Researcher: A lone histidine sits on a helix of our target, a PadR N-terminal domain-containing transcription regulator, with a leucine one turn away and an arginine a turn in the other direction. The binder is a nanobody, numbered sequentially along its chain.

The target sequence is: MAKQNYLGEFELMVLLTIARLGEEAYGVPLARELTAMRGRDVAVGSVYAALERLEDKGLISSTLGEATPERGGRAKRYFRITEQGLRSVHETREVLNKLWGSLPLPGETTL

The starting design is: QVQLVESGGGLVQPGRSLRLSCAASGYDLSDDILAWYRQAPGKQRELVASITSAGITYYADSVKGRFTISRDNGKNTVYLQMNSLKPEDTAVYYCNVVLSDYWGQGTQVTVSS

How do they meet?

Modeller: The histidine is the target's H90, flanked by L86 and R93. The binder's CDR2 lies against the stretch from T82 to H90, while CDR3 reaches R93 and a second helix bearing L16 and R20. All structures and outcomes here come from computational prediction, and none has been confirmed by experiment.

Researcher: With the starting design as the reference, briefly: I51→V in CDR2, and binding?

Modeller: No effect is predicted. Isoleucine only grazes the target's L86, and valine does the same. The missing carbon apparently contributes little to the interface, so I51 stays.

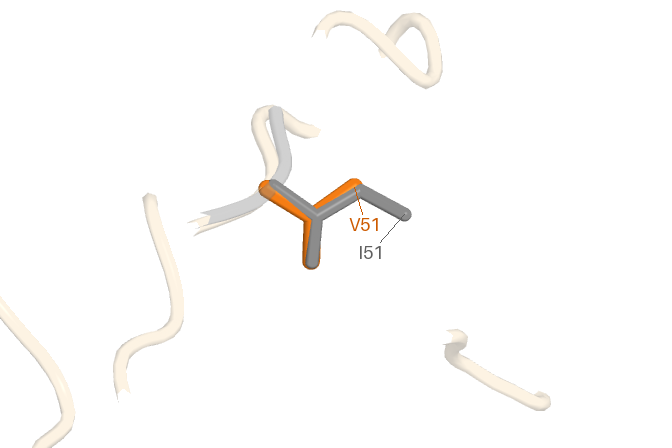
The I51→V mutation, with no target residue near enough to draw; close-ups show the old side chain in gray, the new in orange and target residues in blue. The close-ups each come from a single predicted structure, whose polar contacts are dashed; a bond that most other predictions lack is treated as absent in the text.

Researcher: Consider A35→M in CDR1. Does it raise, lower, or preserve binding?

Modeller: It lowers predicted binding sharply. Alanine makes only glancing contact with the target's H90, and with methionine there is no reliable bound arrangement to inspect. A light contact need not mean spare room, and the longer side chain may crowd the histidine. We keep A35.

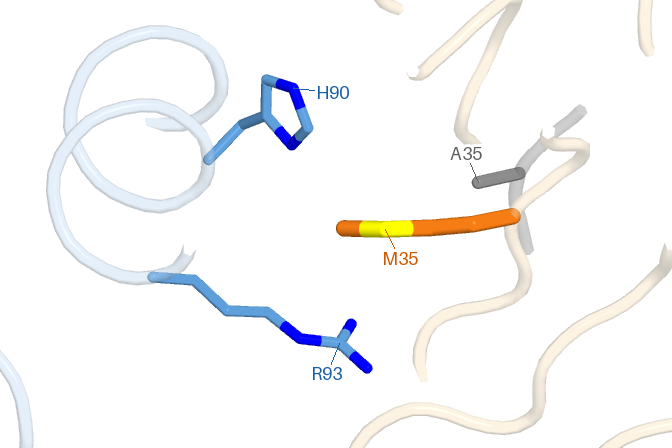
The A35→M mutation with the target's H90 and R93.

Researcher: Would Y58→L in CDR2 make the binder better?

Modeller: Probably, yes, and this design becomes the reference. Leucine rests against the same target residues as tyrosine did: E83, L86 and R87. Elsewhere, the binder's Y37 gains a hydrogen bond to R93, although its K64 comes near the similarly charged R87. I infer that a compact nonpolar side chain fits this helix surface better than a ring and lets the binder settle slightly differently.

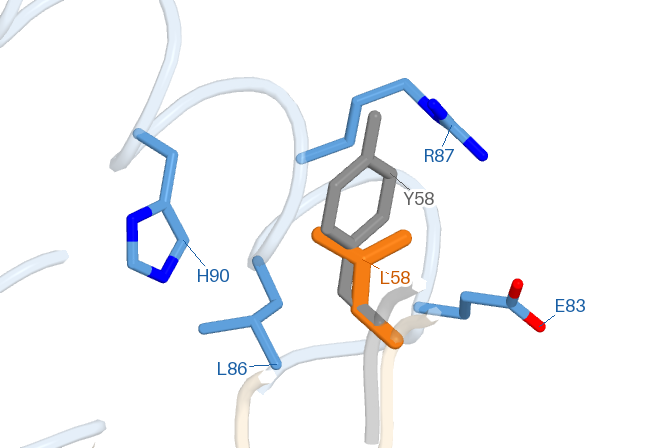
The Y58→L mutation with the target's E83, L86, R87 and H90.

Researcher: If we introduce N96→S in CDR3, should we expect the binder to improve?

Modeller: No, expect no meaningful change. Serine preserves the hydrogen bond that asparagine makes to the target's R93, since either can offer an oxygen to arginine. The binder's W103 also comes to lie against R93, without evident benefit. The reference keeps N96.

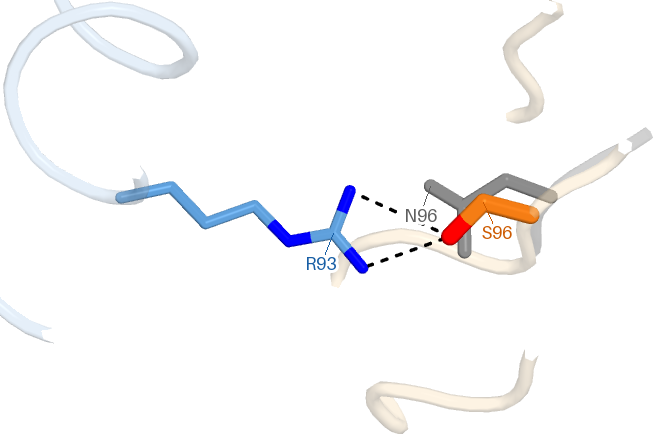
The N96→S mutation with the target's R93.

Researcher: Briefly: S50→D in CDR2, and binding?

Modeller: The prediction is that it impairs binding badly. Serine nestles against the target's L86 and H90 and hydrogen-bonds to the histidine. With aspartate, no convincing complex emerges. Burying a charge beside a leucine is probably costly, because the charge must give up its surrounding water. S50 stays.

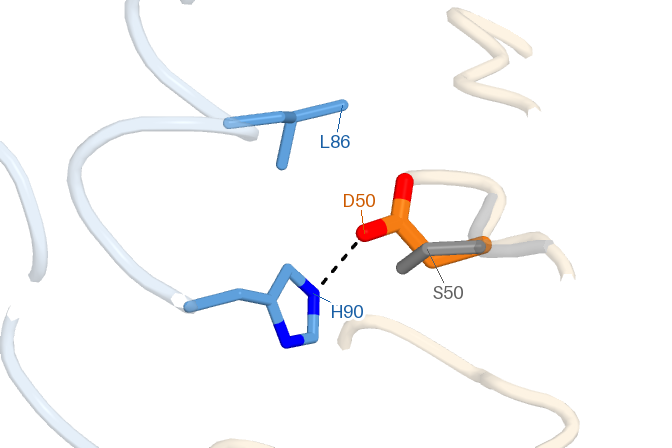
The S50→D mutation with the target's L86 and H90.

Researcher: Consider L58→Q. Does it raise, lower, or preserve binding?

Modeller: It lowers modelled binding greatly, so we keep leucine. The contacts with the target's E83, L86 and R87 give way to an uncertain placement of the binder. A polar amide might seem suited to glutamate and arginine, but their stems are hydrocarbon, and together with L86 they likely form a patch that prefers a nonpolar partner.

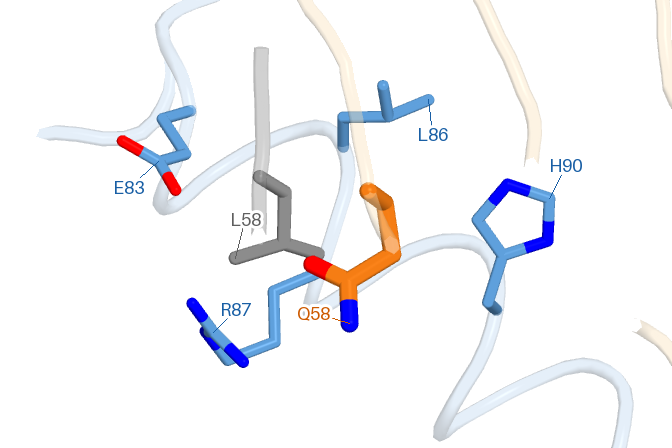
The L58→Q mutation with the target's E83, L86, R87 and H90.

Researcher: Would L58→F make the binder better?

Modeller: Probably not; it looks worse. Phenylalanine still covers the target's L86 and R87 but loses E83, and the binder's S50 no longer rests on L86. The unfavorable pairing of K64 with R87 disappears, yet that does not compensate. Since both aromatic residues trail leucine, shape seems to matter alongside hydrophobicity. L58 remains.

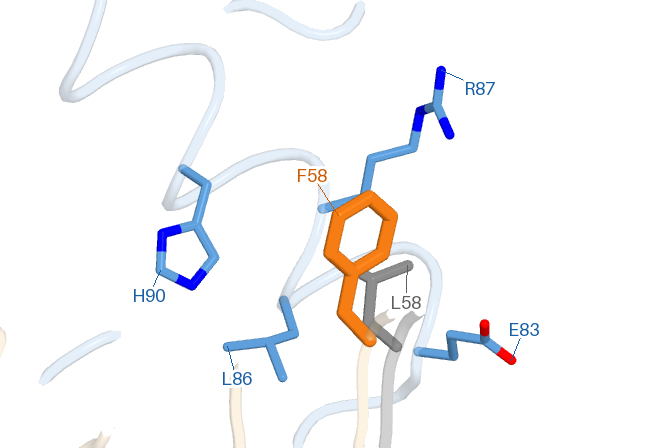
The L58→F mutation with the target's E83, L86, R87 and H90.

Researcher: If we introduce N96→F, should we expect an improvement?

Modeller: No, expect about the same result. The ring lies against the target's R93 in place of asparagine's hydrogen bond, while the binder's Y37 loses its bond to that arginine and V98 loses its packing there. Aromatic rings pair well with arginine, which may offset those losses. The reference is unchanged.

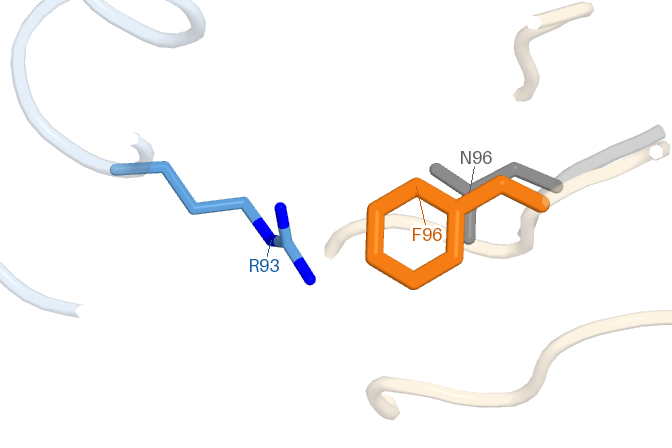
The N96→F mutation with the target's R93.

Researcher: Briefly: A54→Q in CDR2, and binding?

Modeller: It improves predicted binding, giving us a new reference that carries both L58 and Q54. Alanine scarcely reaches the target's R80, whereas glutamine lies against both that strand residue and G22 in a nearby loop. The extra length probably widens the interface, and an uncharged polar tip suits an edge likely to remain partly in water.

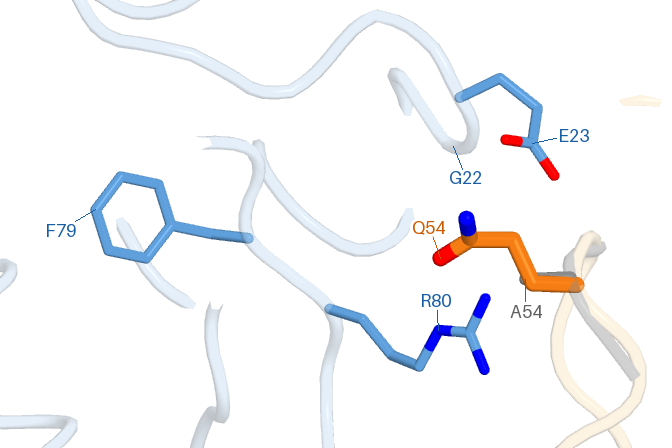
The A54→Q mutation with the target's G22, E23, F79 and R80.

Researcher: Consider G55→L next door. Does it raise, lower, or preserve binding?

Modeller: It preserves binding in the prediction. Neither glycine nor leucine makes lasting contact with the target, so the added hydrophobic surface seems to have nothing to cover. We keep G55.

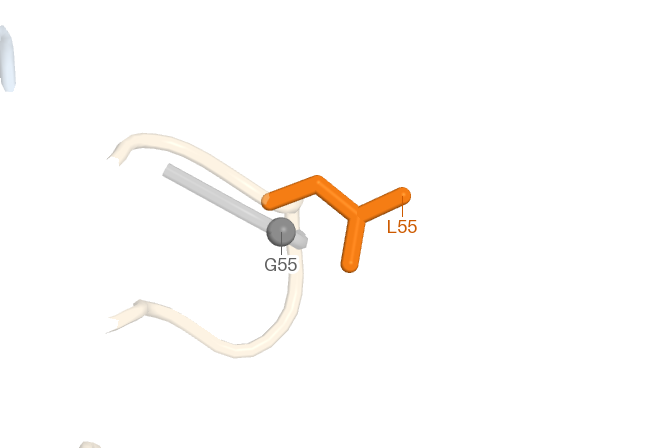
The G55→L mutation, with no target residue near enough to draw.

Researcher: Would S50→P make the binder better?

Modeller: Probably not; it looks far worse, and serine stays. The binder no longer has a dependable position on the target. Proline lacks the hydroxyl with which serine can bond to the target's H90, and its ring may also distort the binder's backbone beside L86.

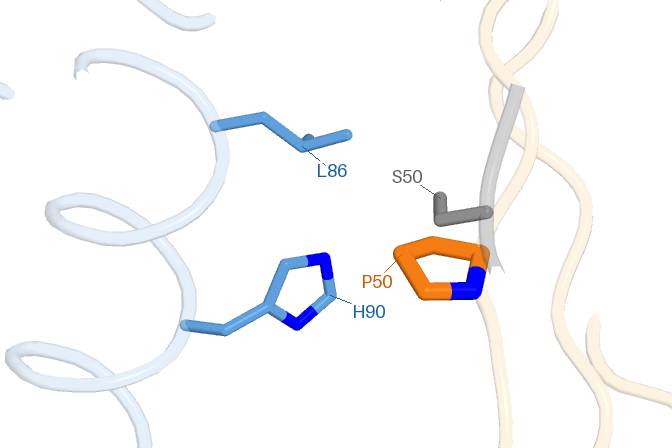
The S50→P mutation with the target's L86 and H90.

Researcher: If we introduce S50→Y, should we expect an improvement?

Modeller: No, expect a decline, though a milder one than with aspartate or proline. Tyrosine retains the packing on the target's L86 and H90 and the hydrogen bond to H90, and adds one to R93. However, the binder's Y37 loses both its packing and its hydrogen bond with H90, and I56 loses contact with E83. The hydroxyl may rescue the pose while the bulky ring displaces useful neighbors. We retain S50.

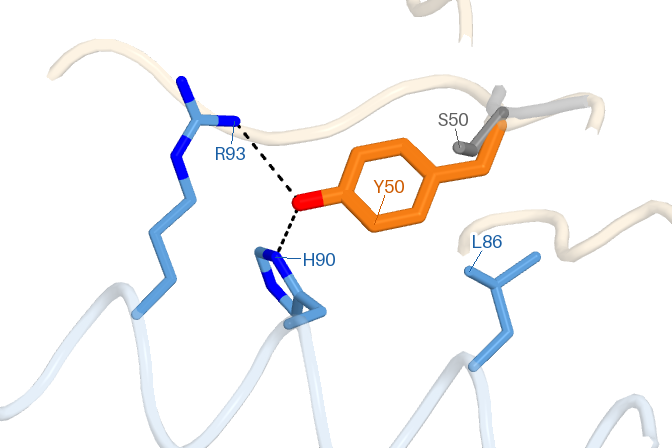
The S50→Y mutation with the target's L86, H90 and R93.

Researcher: Briefly: L99→K in CDR3, and binding?

Modeller: It impairs predicted binding. Leucine sits against the target's L16 and R20, while lysine gives up that packing and puts a positive charge near the arginine. Lost nonpolar contact and repulsion could both contribute, so L99 stays.

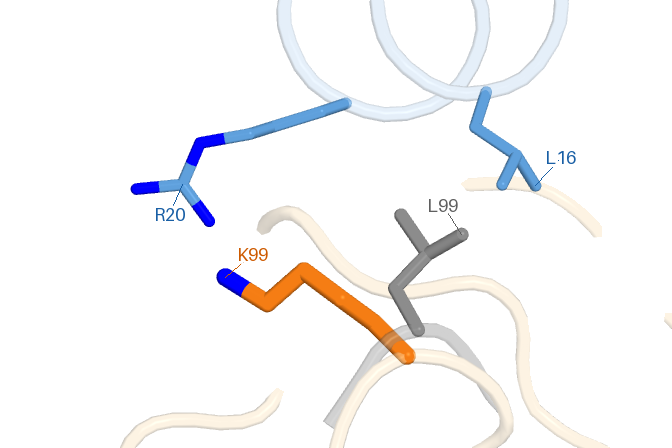
The L99→K mutation with the target's L16 and R20.

Researcher: Consider I51→E. Does it raise, lower, or preserve binding?

Modeller: It preserves modelled binding. Glutamate merely brushes the target's L86, as isoleucine does. With valine and a charged residue both neutral here, this side chain seems to have little role in recognition, though that says nothing about the nanobody's stability. We keep I51.

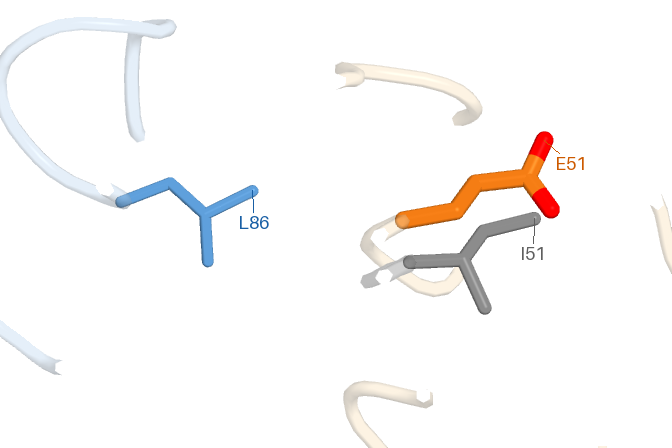
The I51→E mutation with the target's L86.

Researcher: Would S50→L make the binder better?

Modeller: Probably not; it looks much worse, with no trustworthy docking. Leucine might appear a good match for the target's L86, but it adds bulk and cannot hydrogen-bond to H90. Only serine and tyrosine give a defined complex here, which suggests that the hydroxyl matters. Serine stays.

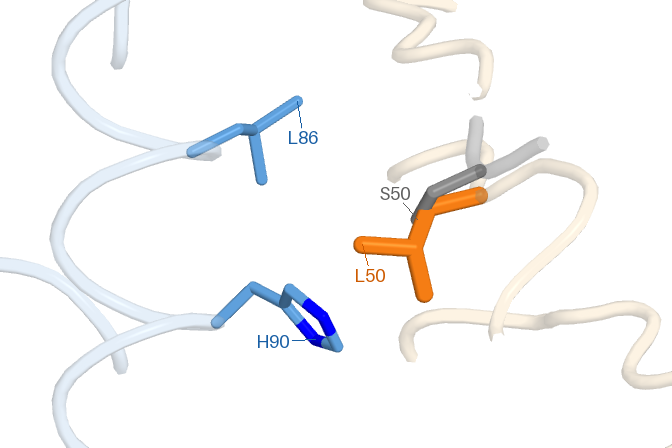
The S50→L mutation with the target's L86 and H90.

Researcher: If we introduce D32→E in CDR1, should we expect an improvement?

Modeller: No, expect a decline. Aspartate has no persistent target contact, and glutamate only skims the target's R20. Meanwhile, packing is lost between the binder's Y37 and H90, S50 and L86, and L58 and E83. That suggests a shift of the whole binder, but the local contacts do not explain why. D32 remains.

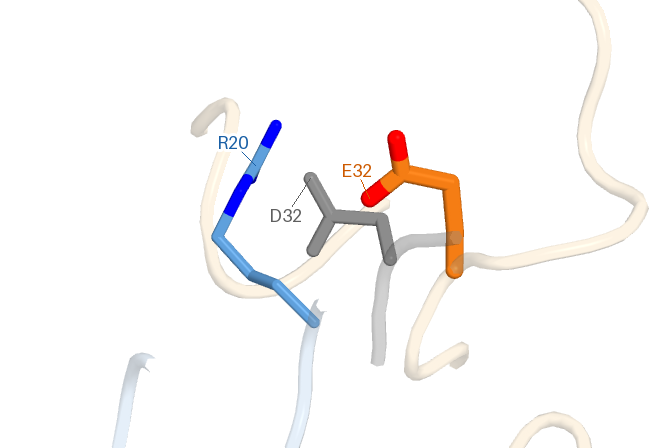
The D32→E mutation with the target's R20.

Researcher: Briefly: D31→R in CDR1, and binding?

Modeller: It improves predicted binding and becomes the reference. Aspartate makes only faint contact with the target's A19 and R20, whereas arginine hydrogen-bonds to the backbone of R20. Arginine beside arginine sounds unfavorable, but a long side chain can plausibly reach a backbone carbonyl while keeping the charges apart.

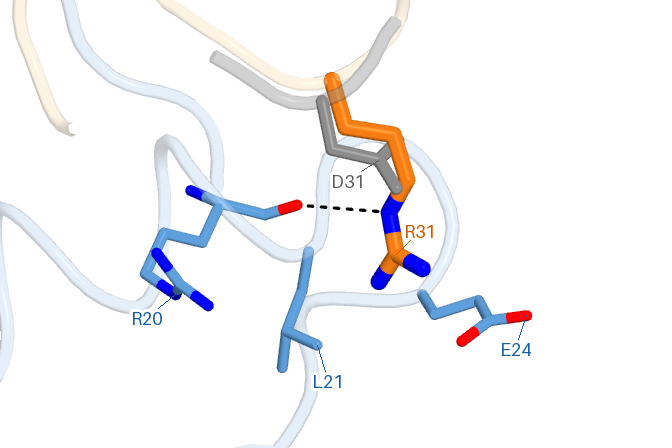
The D31→R mutation with the target's R20, L21 and E24.

Researcher: Which design is best overall?

Modeller: The one carrying D31→R/A54→Q/Y58→L. It is predicted to be far better than the start, although confidence in its modelled interface is only moderate.

Its sequence is: QVQLVESGGGLVQPGRSLRLSCAASGYDLSRDILAWYRQAPGKQRELVASITSQGITLYADSVKGRFTISRDNGKNTVYLQMNSLKPEDTAVYYCNVVLSDYWGQGTQVTVSS

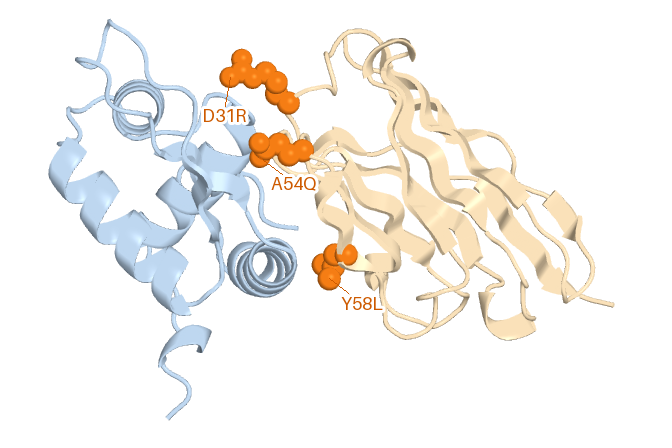
The final complex, with the target in pale blue, the binder in pale orange and the side chains that differ from the start as orange spheres.

Researcher: What does this target want from a binder?

Modeller: The predictions favor a close fit along the helix bearing L86, H90 and R93. On the binder, that means a small hydroxyl-bearing residue at 50, alanine at 35, and leucine at 58 against the target's E83, L86 and R87. The binder's I33, L47, T52 and I56 supply further packing, Y37 hydrogen-bonds to H90 and R93, and V98 and D101 hold R93 through packing and a salt bridge, though none of these is varied here.

At the edges, they favor nonpolar L99 by the target's R20, a long hydrogen-bond donor at 31 for that residue's backbone, and glutamine at 54 reaching G22 and R80. Binder positions 51, 55 and 96 tolerate the alternatives tried without gaining from them. The predictions argue against bulk at 35, charge, proline or bulk at 50, an amide or aromatic ring at 58, lysine at 99, and lengthening D32 to glutamate.